# Changing an antibody Fv against a LytTR family protein

The target is a LytTR family DNA-binding domain-containing protein from Flavobacteriaceae, possibly a single domain of it.

Target sequence: MFVRSDRRMIKIDFNAIIYIESYSDYIKIHLANETITTREAISAIEAKLPKEQFIRIHRSYILSIANITSFTHEEITINNKSLPISRSYKKDVLNILEKF

Starting Fv, numbered sequentially along each chain: VH: QVQLTESGPGLVAPSQSLSITCTVSGFSVASYELHWVRQPPGKGLEWLVVIDIDGDKAYNSALKSRLSISKDNSKSQVFLKMNSLQTDDTAMYYCARDGREVYWGQGTTLTVSS VL: DIELTQSPATLSVTPGDSVSLSCRASQSVDIWLHWYQQKSHESPRLLIKYVSELQSGIPSRFSGSGSGTDFTLSINSVETEDFGMYFCQQDYSIPATFGGGTKLEIK

Co-folded model of the target and the binder:
């Protein structure tokens, strides 16, 4: 996908995305060695992502499923970081993750 | 050490409002769900409201018009407000943390009486 | 609201007996069924989360089973400290609800 960052359109390969984080009016797209910041709504970014590869676990977090290392009913571990699953997402997230 | 402590007015007249504070220690209120649950004397537990880790709130629909929940992350506090109190609102009121581990406060008694 | 019906209302047992407590939901709650203990003048204490997940610090004589609408809390070899009230609770749908409880008492 292409996103606007620093007055440029930057191509981001879906396989390069580890997780996506929202803060204020911006989102951070976390890659292995860098973070790309863009002014978009996280819901707009979510709509661009393949549903088979990404999962929204929180109003502020979208994760690459392939980069998840473990999960419990309460949290998901990705890239040695534990992120909480918010209640409104928990049923769908756990149902999806238990299929893999 | 995780602790939750409820504090409230104890005795309130009918038609007035309740304000109860849950003060926590050993964890951040921003990182866990906080619930309010009540228990009338000699009766079962009734769930009231939750504030989620992302700030979303959900209410017992039977009480929604009278309830509000808020939190202050810097003070480590969660607040319950209930309006238009009646005598059947008399109960022990608990705050509880849900998440990785579940903790309950000791509760605070509210009596609604003339 | 999802109604949880617990049976029996009271169990009178001798220490060393094994018991099973039943919780039936008015509709499926999937895995979102939890068990609490409450002793006189104390706050509820979570024993089991998500049907069968034993909580930290809870003795291994407690176990949970079931699915959908029918759930069981089992206590293998009851100890004197186990007497009190037991509640099931669901948070599959809003509002979260509790069962009416089972009183475990000494015979």

Every structure and binding outcome here is predicted from a modelled interface rather than measured.

## Trial 1: light-chain I31L/E53H/Y92N

Light-chain I31 in CDR-L1 rests against target H73, and E53 in CDR-L2 hydrogen-bonds to the same histidine. Y92 in CDR-L3 lies against target K91, with a backbone hydrogen bond to it. What does I31L/E53H/Y92N do?

The variant is a far poorer predicted binder, with no reliable placement on the target. Losing an acid beside H73 or a ring beside K91 could matter, but the changes cannot be judged separately. The starting design remains the parent, the best design so far.

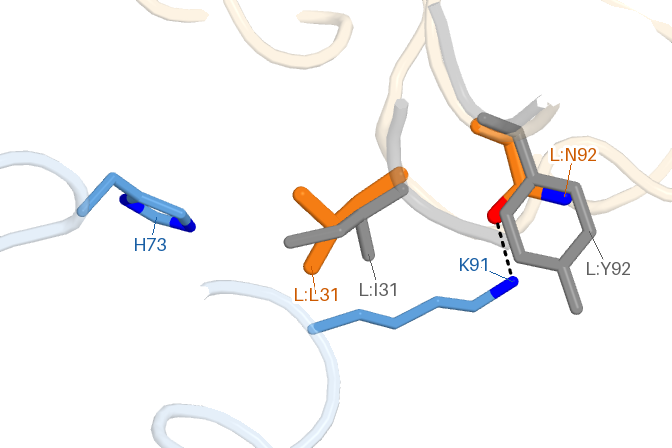
Light-chain Y92N and I31L with target H73 and K91; in the close-ups, old side chains are gray, new ones orange and target residues blue. Each close-up shows one of several predicted models, with close polar atoms joined by dashes; the description keeps to bonds found in a majority of the models.

## Trial 2: heavy-chain G99D

Heavy-chain G99 in CDR-H3 only grazes E74, a target loop residue. What happens when G99D puts an acid there?

The modelled interaction gets much weaker, and the complex has no dependable arrangement. Repulsion is a likely reason, since target E74 and E75 are acidic and heavy-chain D98 already sits close to E74. The change is dropped.

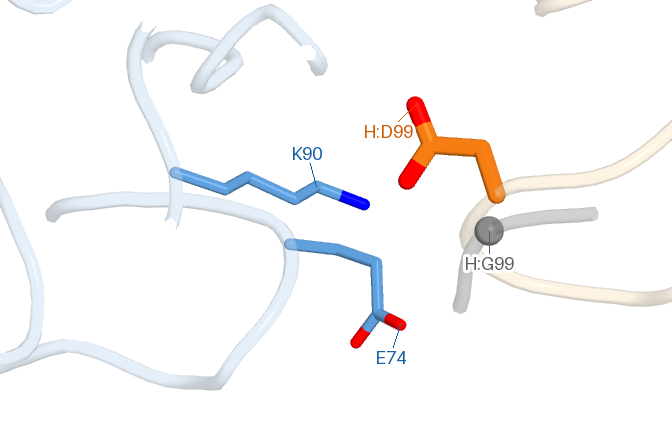
Heavy-chain G99D with target E74 and K90.

## Trial 3: light-chain E53S

Light-chain E53 hydrogen-bonds to target H73. How does the shorter, neutral side chain of E53S compare?

It gives a far poorer predicted binder, whose position on the target is uncertain. Serine may lack the reach or charge that this parent needs near H73, although the one hydrogen bond hardly explains so large an effect. E53 stays.

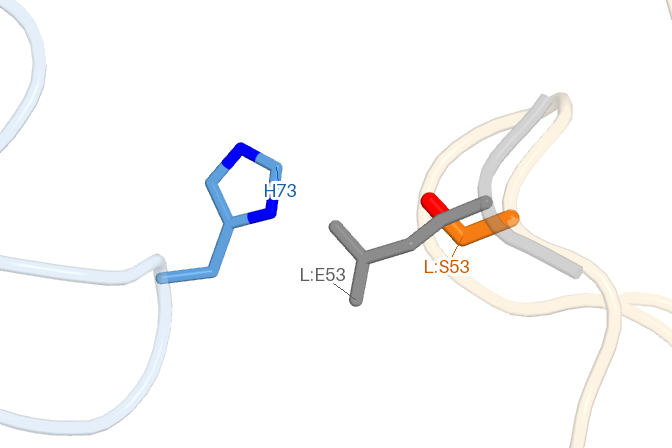
Light-chain E53S with target H73.

## Trial 4: heavy-chain D54G and light-chain Y50K/E53L

Heavy-chain D54 in CDR-H2 lies against target R59, makes a backbone hydrogen bond to it and also hydrogen-bonds to S86. In CDR-L2, light-chain Y50 touches target H73 and hydrogen-bonds to E74, while E53 bonds to H73. What follows from D54G with Y50K/E53L?

Predicted binding falls sharply, leaving no trustworthy binding geometry. The changes remove polar partners from separate patches, and any of them could contribute. None is kept.

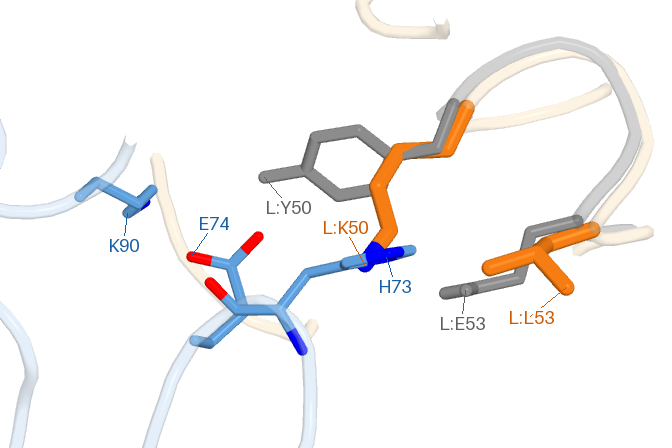
Light-chain Y50K/E53L, overlaid on the parent's pose, with target H73, E74 and K90.

## Trial 5: light-chain I31S/W32D/D91E

In CDR-L1, light-chain I31 meets target H73, and W32 covers the helical residues K90, K91 and L94. Light-chain D91 in CDR-L3 forms a salt bridge with target R87. Where does I31S/W32D/D91E lead?

The modelled interaction gets far weaker, and the Fv cannot be placed with confidence. Aspartate might seem suited to lysines, but it lacks tryptophan's broad surface for their hydrocarbon stems and for leucine. That is a plausible cause, though the trial does not isolate it. The parent stands.

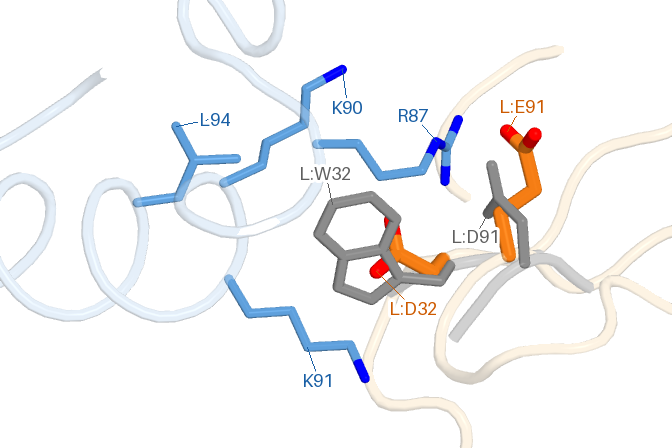
Light-chain W32D/D91E, overlaid on the parent's pose, with target R87, K90, K91 and L94.

## Trial 6: heavy-chain R100F

Heavy-chain R100 in CDR-H3 makes a salt bridge with E75, on a target strand. What is the effect of exchanging charge for a ring with R100F?

This Fv is a much poorer predicted binder and finds no convincing fit. Phenylalanine cannot pair with E75, and the change probably also removes a counterweight to the acids clustered nearby. R100 is retained.

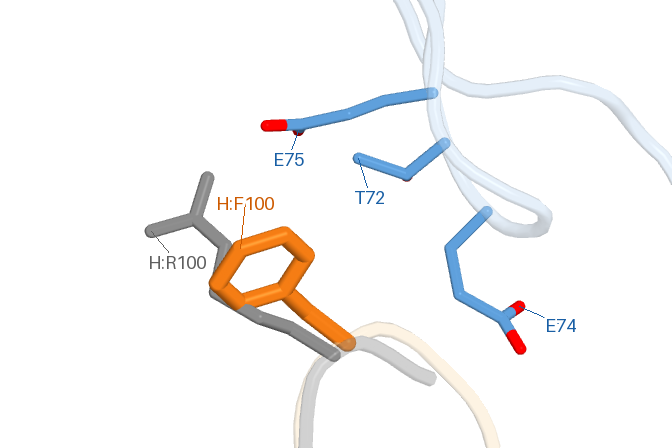
Heavy-chain R100F with target T72, E74 and E75.

## Trial 7: heavy-chain L34M/G55D and light-chain I94M

Heavy-chain L34 in CDR-H1, heavy-chain G55 in CDR-H2 and light-chain I94 in CDR-L3 all lack persistent contact with the target. What comes of L34M/G55D together with I94M?

The modelled interaction gets stronger. Light-chain M94 now lies against target R87, and light-chain D91 gains a backbone hydrogen bond to that arginine. Heavy-chain D55 brushes target R59, while M34 still makes no regular contact.

A flexible methionine may help enclose R87, and an acid suits the neighbourhood of R59, but the credit belongs to the set. All three changes enter the new parent.

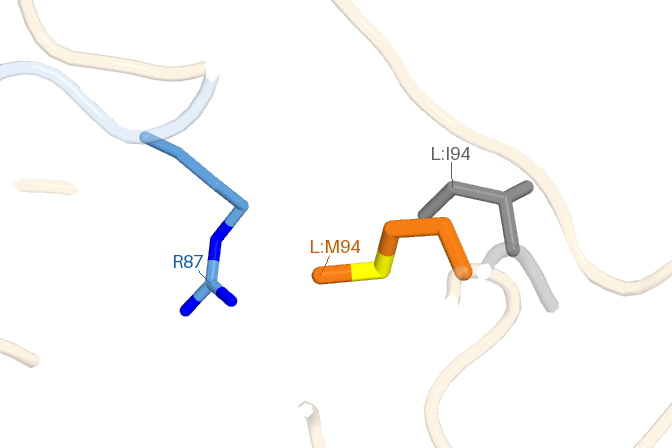
Light-chain I94M with target R87.

## Trial 8: light-chain I31S

In the current parent, light-chain I31 makes only slight contact with target H73. How does I31S fare alone?

The result is a better predicted binder, and it becomes the parent. S31 also just skims H73, so the contacts do not explain the gain, though a small polar residue may suit this edge of the interface. In hindsight, W32D or D91E looks the likelier source of the loss in trial 5, allowing for the different parent.

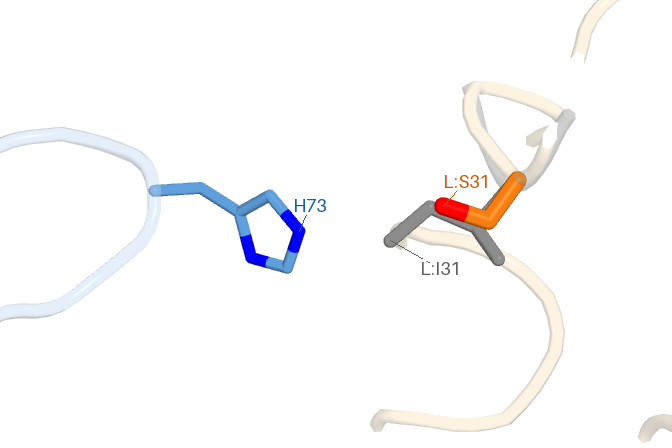
Light-chain I31S with target H73.

## Trial 9: heavy-chain I53L

Heavy-chain I53 in CDR-H2 sits against target H58, P84 and S86. What difference does moving the side chain's branch point with I53L make?

Predicted binding is about the same. Leucine keeps P84 and S86 but leaves H58, and heavy-chain D54 no longer nestles against S86. The site appears to tolerate some variation in shape. With no clear gain, I53 stays.

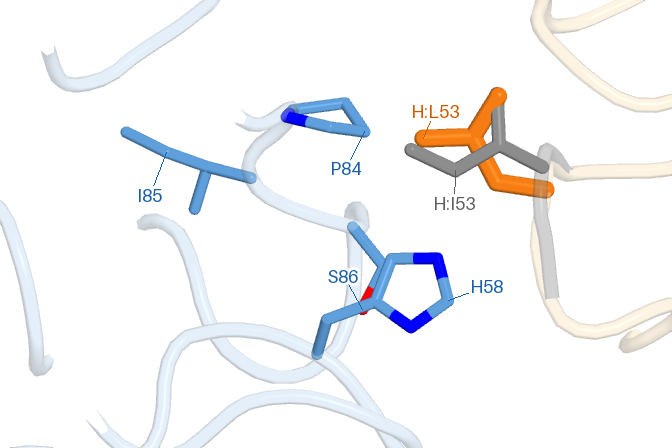
Heavy-chain I53L with target H58, P84, I85 and S86.

## Trial 10: heavy-chain G99Y

Heavy-chain G99 has no side chain and only glancing contact with target E74. What happens when G99Y introduces a large aromatic residue?

The modelled interaction gets stronger. Y99 fits against target E74, E75 and P84 and hydrogen-bonds to E75. Heavy-chain R100 gains a backbone hydrogen bond to E74, light-chain Y50 settles against E74, and light-chain S31 bonds to H73. Meanwhile, heavy-chain I53 loses touch with H58, and light-chain E53 gives up its bond to H73.

Tyrosine seems to fill unused space while offering a hydrogen-bond donor to an acidic patch. This suggests that the trouble with G99D was charge rather than bulk. G99Y is carried forward.

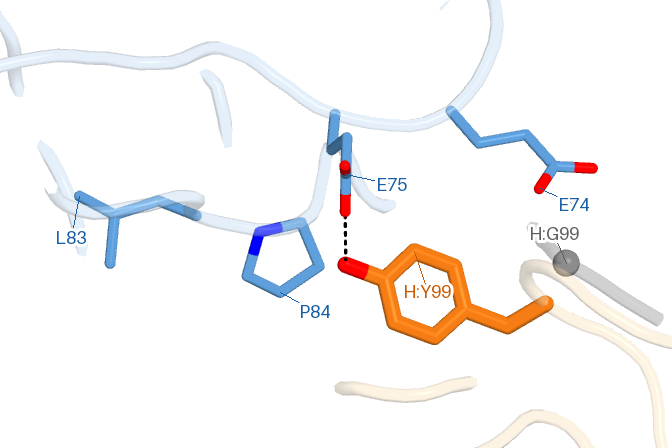
Heavy-chain G99Y with target E74, E75, L83 and P84.

## Trial 11: heavy-chain D52E/D54I/Y99F

In CDR-H2, heavy-chain D52 contacts target S86 and R87 and hydrogen-bonds to the R87 backbone. D54 touches target H58, R59 and S86, with hydrogen bonds to the last two, while Y99 meets E74, E75 and P84. How does D52E/D54I/Y99F compare?

It makes a poorer predicted binder. E52 touches only R87, I54 only H58 and R59, and F99 only E74 and P84, all without their former hydrogen bonds. Heavy-chain E33 loses its close fit against R87, D98 its salt bridge to R87, and I53 its contact with P84, although light-chain E53 regains its bond to H73.

The thinner polar network probably accounts for the decline, with no single change identifiable as the cause. The parent is kept.

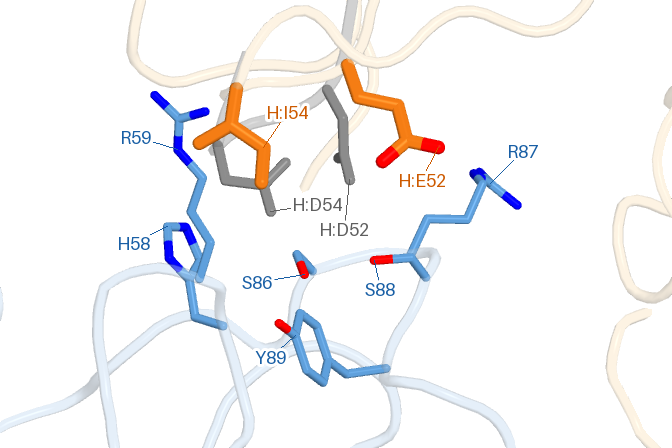
Heavy-chain D54I and D52E with target H58, R59, S86, R87, S88 and Y89.

## Trial 12: heavy-chain I53T

Heavy-chain I53 now rests on target P84 alone. What does the smaller, polar side chain of I53T bring?

The modelled interaction is essentially unchanged. Threonine keeps P84 and hydrogen-bonds to target H58, and heavy-chain D54 adds a bond to the R59 backbone. New hydrogen bonds need not pay off, perhaps because they replace bonds to water. The parent keeps I53.

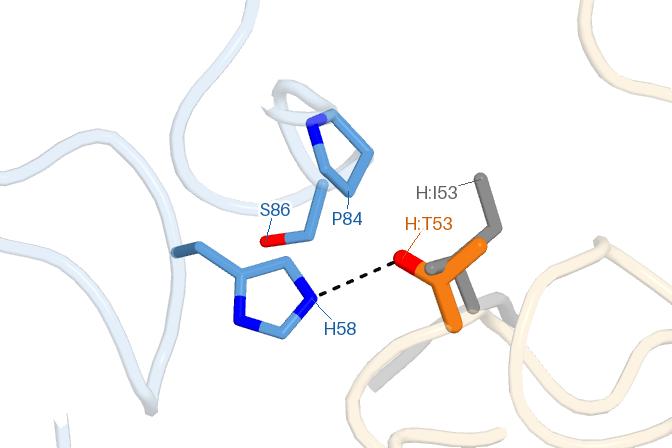
Heavy-chain I53T with target H58, P84 and S86.

## Trial 13: heavy-chain Y99F

Heavy-chain Y99 lies against target E74, E75 and P84 and hydrogen-bonds to E75. What follows when Y99F alone removes its hydroxyl?

The modelled interaction gets weaker. The ring still meets E74 and P84, but contact with E75 disappears. As in trial 11, heavy-chain E33 no longer lies snugly against R87 and D98 loses its salt bridge. Target H58 also trades heavy-chain D54 for I53.

The hydroxyl thus appears to secure E75 and may steady CDR-H3 near R87. Y99 stays.

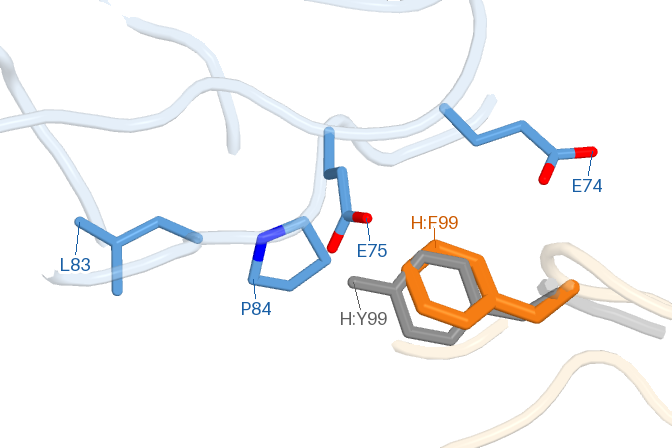
Heavy-chain Y99F with target E74, E75, L83 and P84.

## Trial 14: heavy-chain D52R and light-chain Y92F/S93G

Heavy-chain D52 sits against target S86 and R87, bonding to the R87 backbone. In CDR-L3, light-chain Y92 holds target K91 through close contact and a backbone hydrogen bond, while S93 grazes it. What does D52R with Y92F/S93G do?

A far poorer predicted binder results, with no settled orientation on the target. Placing an arginine beside R87 is the most obvious suspect, though glycine could also loosen CDR-L3 and the effects are not separated. All three changes are discarded.

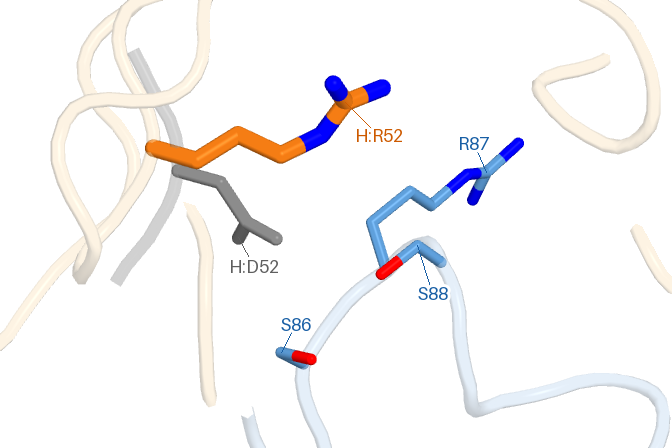
Heavy-chain D52R with target S86, R87 and S88.

## Trial 15: heavy-chain D56G/D98E and light-chain Y92L

Heavy-chain D56 in CDR-H2 now just brushes target S88. D98 in CDR-H3 forms a salt bridge with target R87 while lying near the like-charged E74, and light-chain Y92 contacts and hydrogen-bonds to K91. What is the result of D56G/D98E with Y92L?

Predicted binding declines. G56 grazes R59, and E98 keeps the R87 salt bridge without crowding E74. Heavy-chain E33 gains a salt bridge to K90, and D54 a bond to the R59 backbone. However, light-chain L92 touches K91 without the backbone hydrogen bond, and light-chain W32 loses K91.

A looser hold on K91 may outweigh the polar gains, but no change is tested alone. The parent stands.

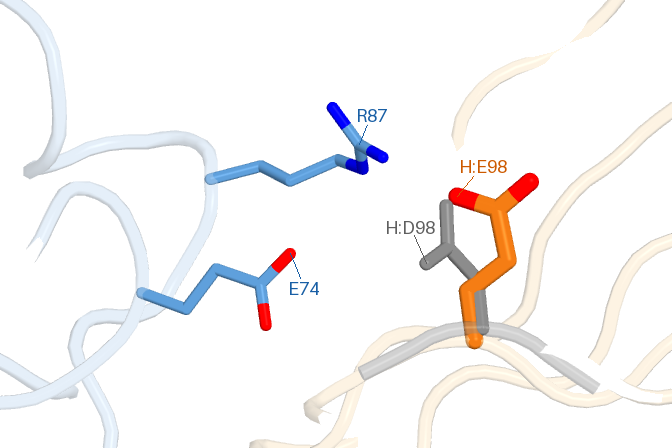
Heavy-chain D98E with target E74 and R87.

## Trial 16: light-chain Y50G

Light-chain Y50 lies against target H73 and E74 and hydrogen-bonds to E74. What happens when Y50G removes the side chain?

The modelled interaction gets much weaker. G50 has no lasting contact with the target, and light-chain S31 loses its bond to H73. The tyrosine probably both grips this target loop and holds it in place for neighbouring residues. Y50 is kept.

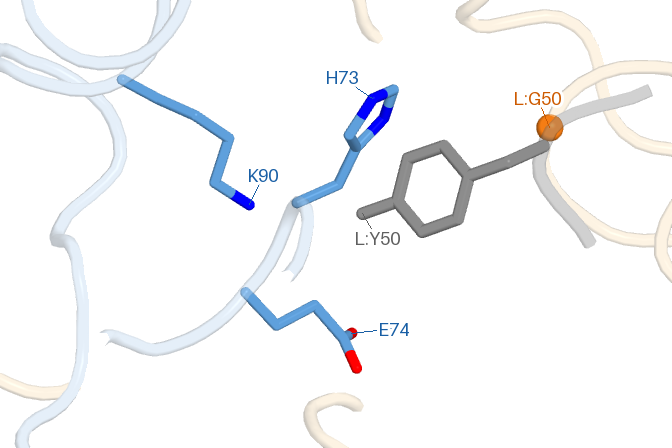
Light-chain Y50G with target H73, E74 and K90.

## The resulting design

The best design comes from trial 10 and carries heavy-chain L34M/G55D/G99Y and light-chain I31S/I94M. It is a far better predicted binder than the start, with a confidently modelled interface in which heavy-chain D55 forms a salt bridge with target R59.

Final sequence: VH: QVQLTESGPGLVAPSQSLSITCTVSGFSVASYEMHWVRQPPGKGLEWLVVIDIDDDKAYNSALKSRLSISKDNSKSQVFLKMNSLQTDDTAMYYCARDYREVYWGQGTTLTVSS VL: DIELTQSPATLSVTPGDSVSLSCRASQSVDSWLHWYQQKSHESPRLLIKYVSELQSGIPSRFSGSGSGTDFTLSINSVETEDFGMYFCQQDYSMPATFGGGTKLEIK

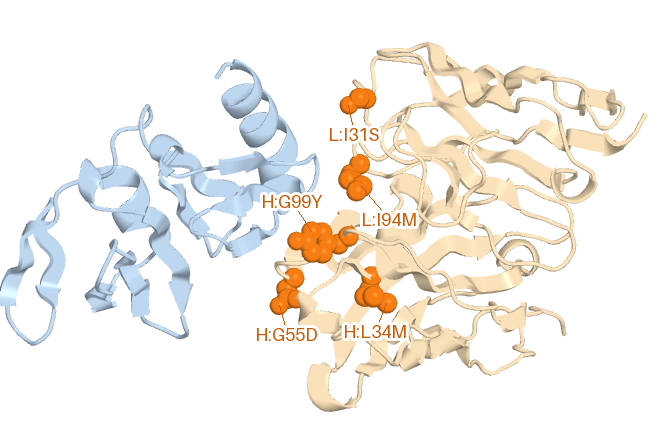
The whole final complex, with the target pale blue, the binder pale orange and side chains that differ from the start as orange spheres.

## What this target wants from a binder

Around target R87, the predictions favor acids at heavy-chain 33, 52 and 98 and light-chain 91, with light-chain M94 alongside. Heavy-chain D54 and D55 serve target R59, with D54 also bonding to S86, and the aromatic light-chain W32 and Y92 cover the K90, K91 and L94 helix. These preferences rest on contacts and combined changes.

Single changes give firmer evidence around target H73, E74 and E75. Here the predictions favor tyrosines at heavy-chain 99 and light-chain 50, a positive charge at heavy-chain 100 and serine over isoleucine at light-chain 31. Glutamate is preferred to serine at light-chain 53, although its hydrogen bond is absent from the final model. Heavy-chain 53, beside target P84, accepts isoleucine, leucine or threonine about equally.

The predictions argue against an acid or a ring without its hydroxyl at heavy-chain 99, against losing the charge of heavy-chain R100, and against removing the side chain of light-chain Y50. More tentatively, they favor keeping positive charge away from target R87 and keeping aromatic rings against target K91.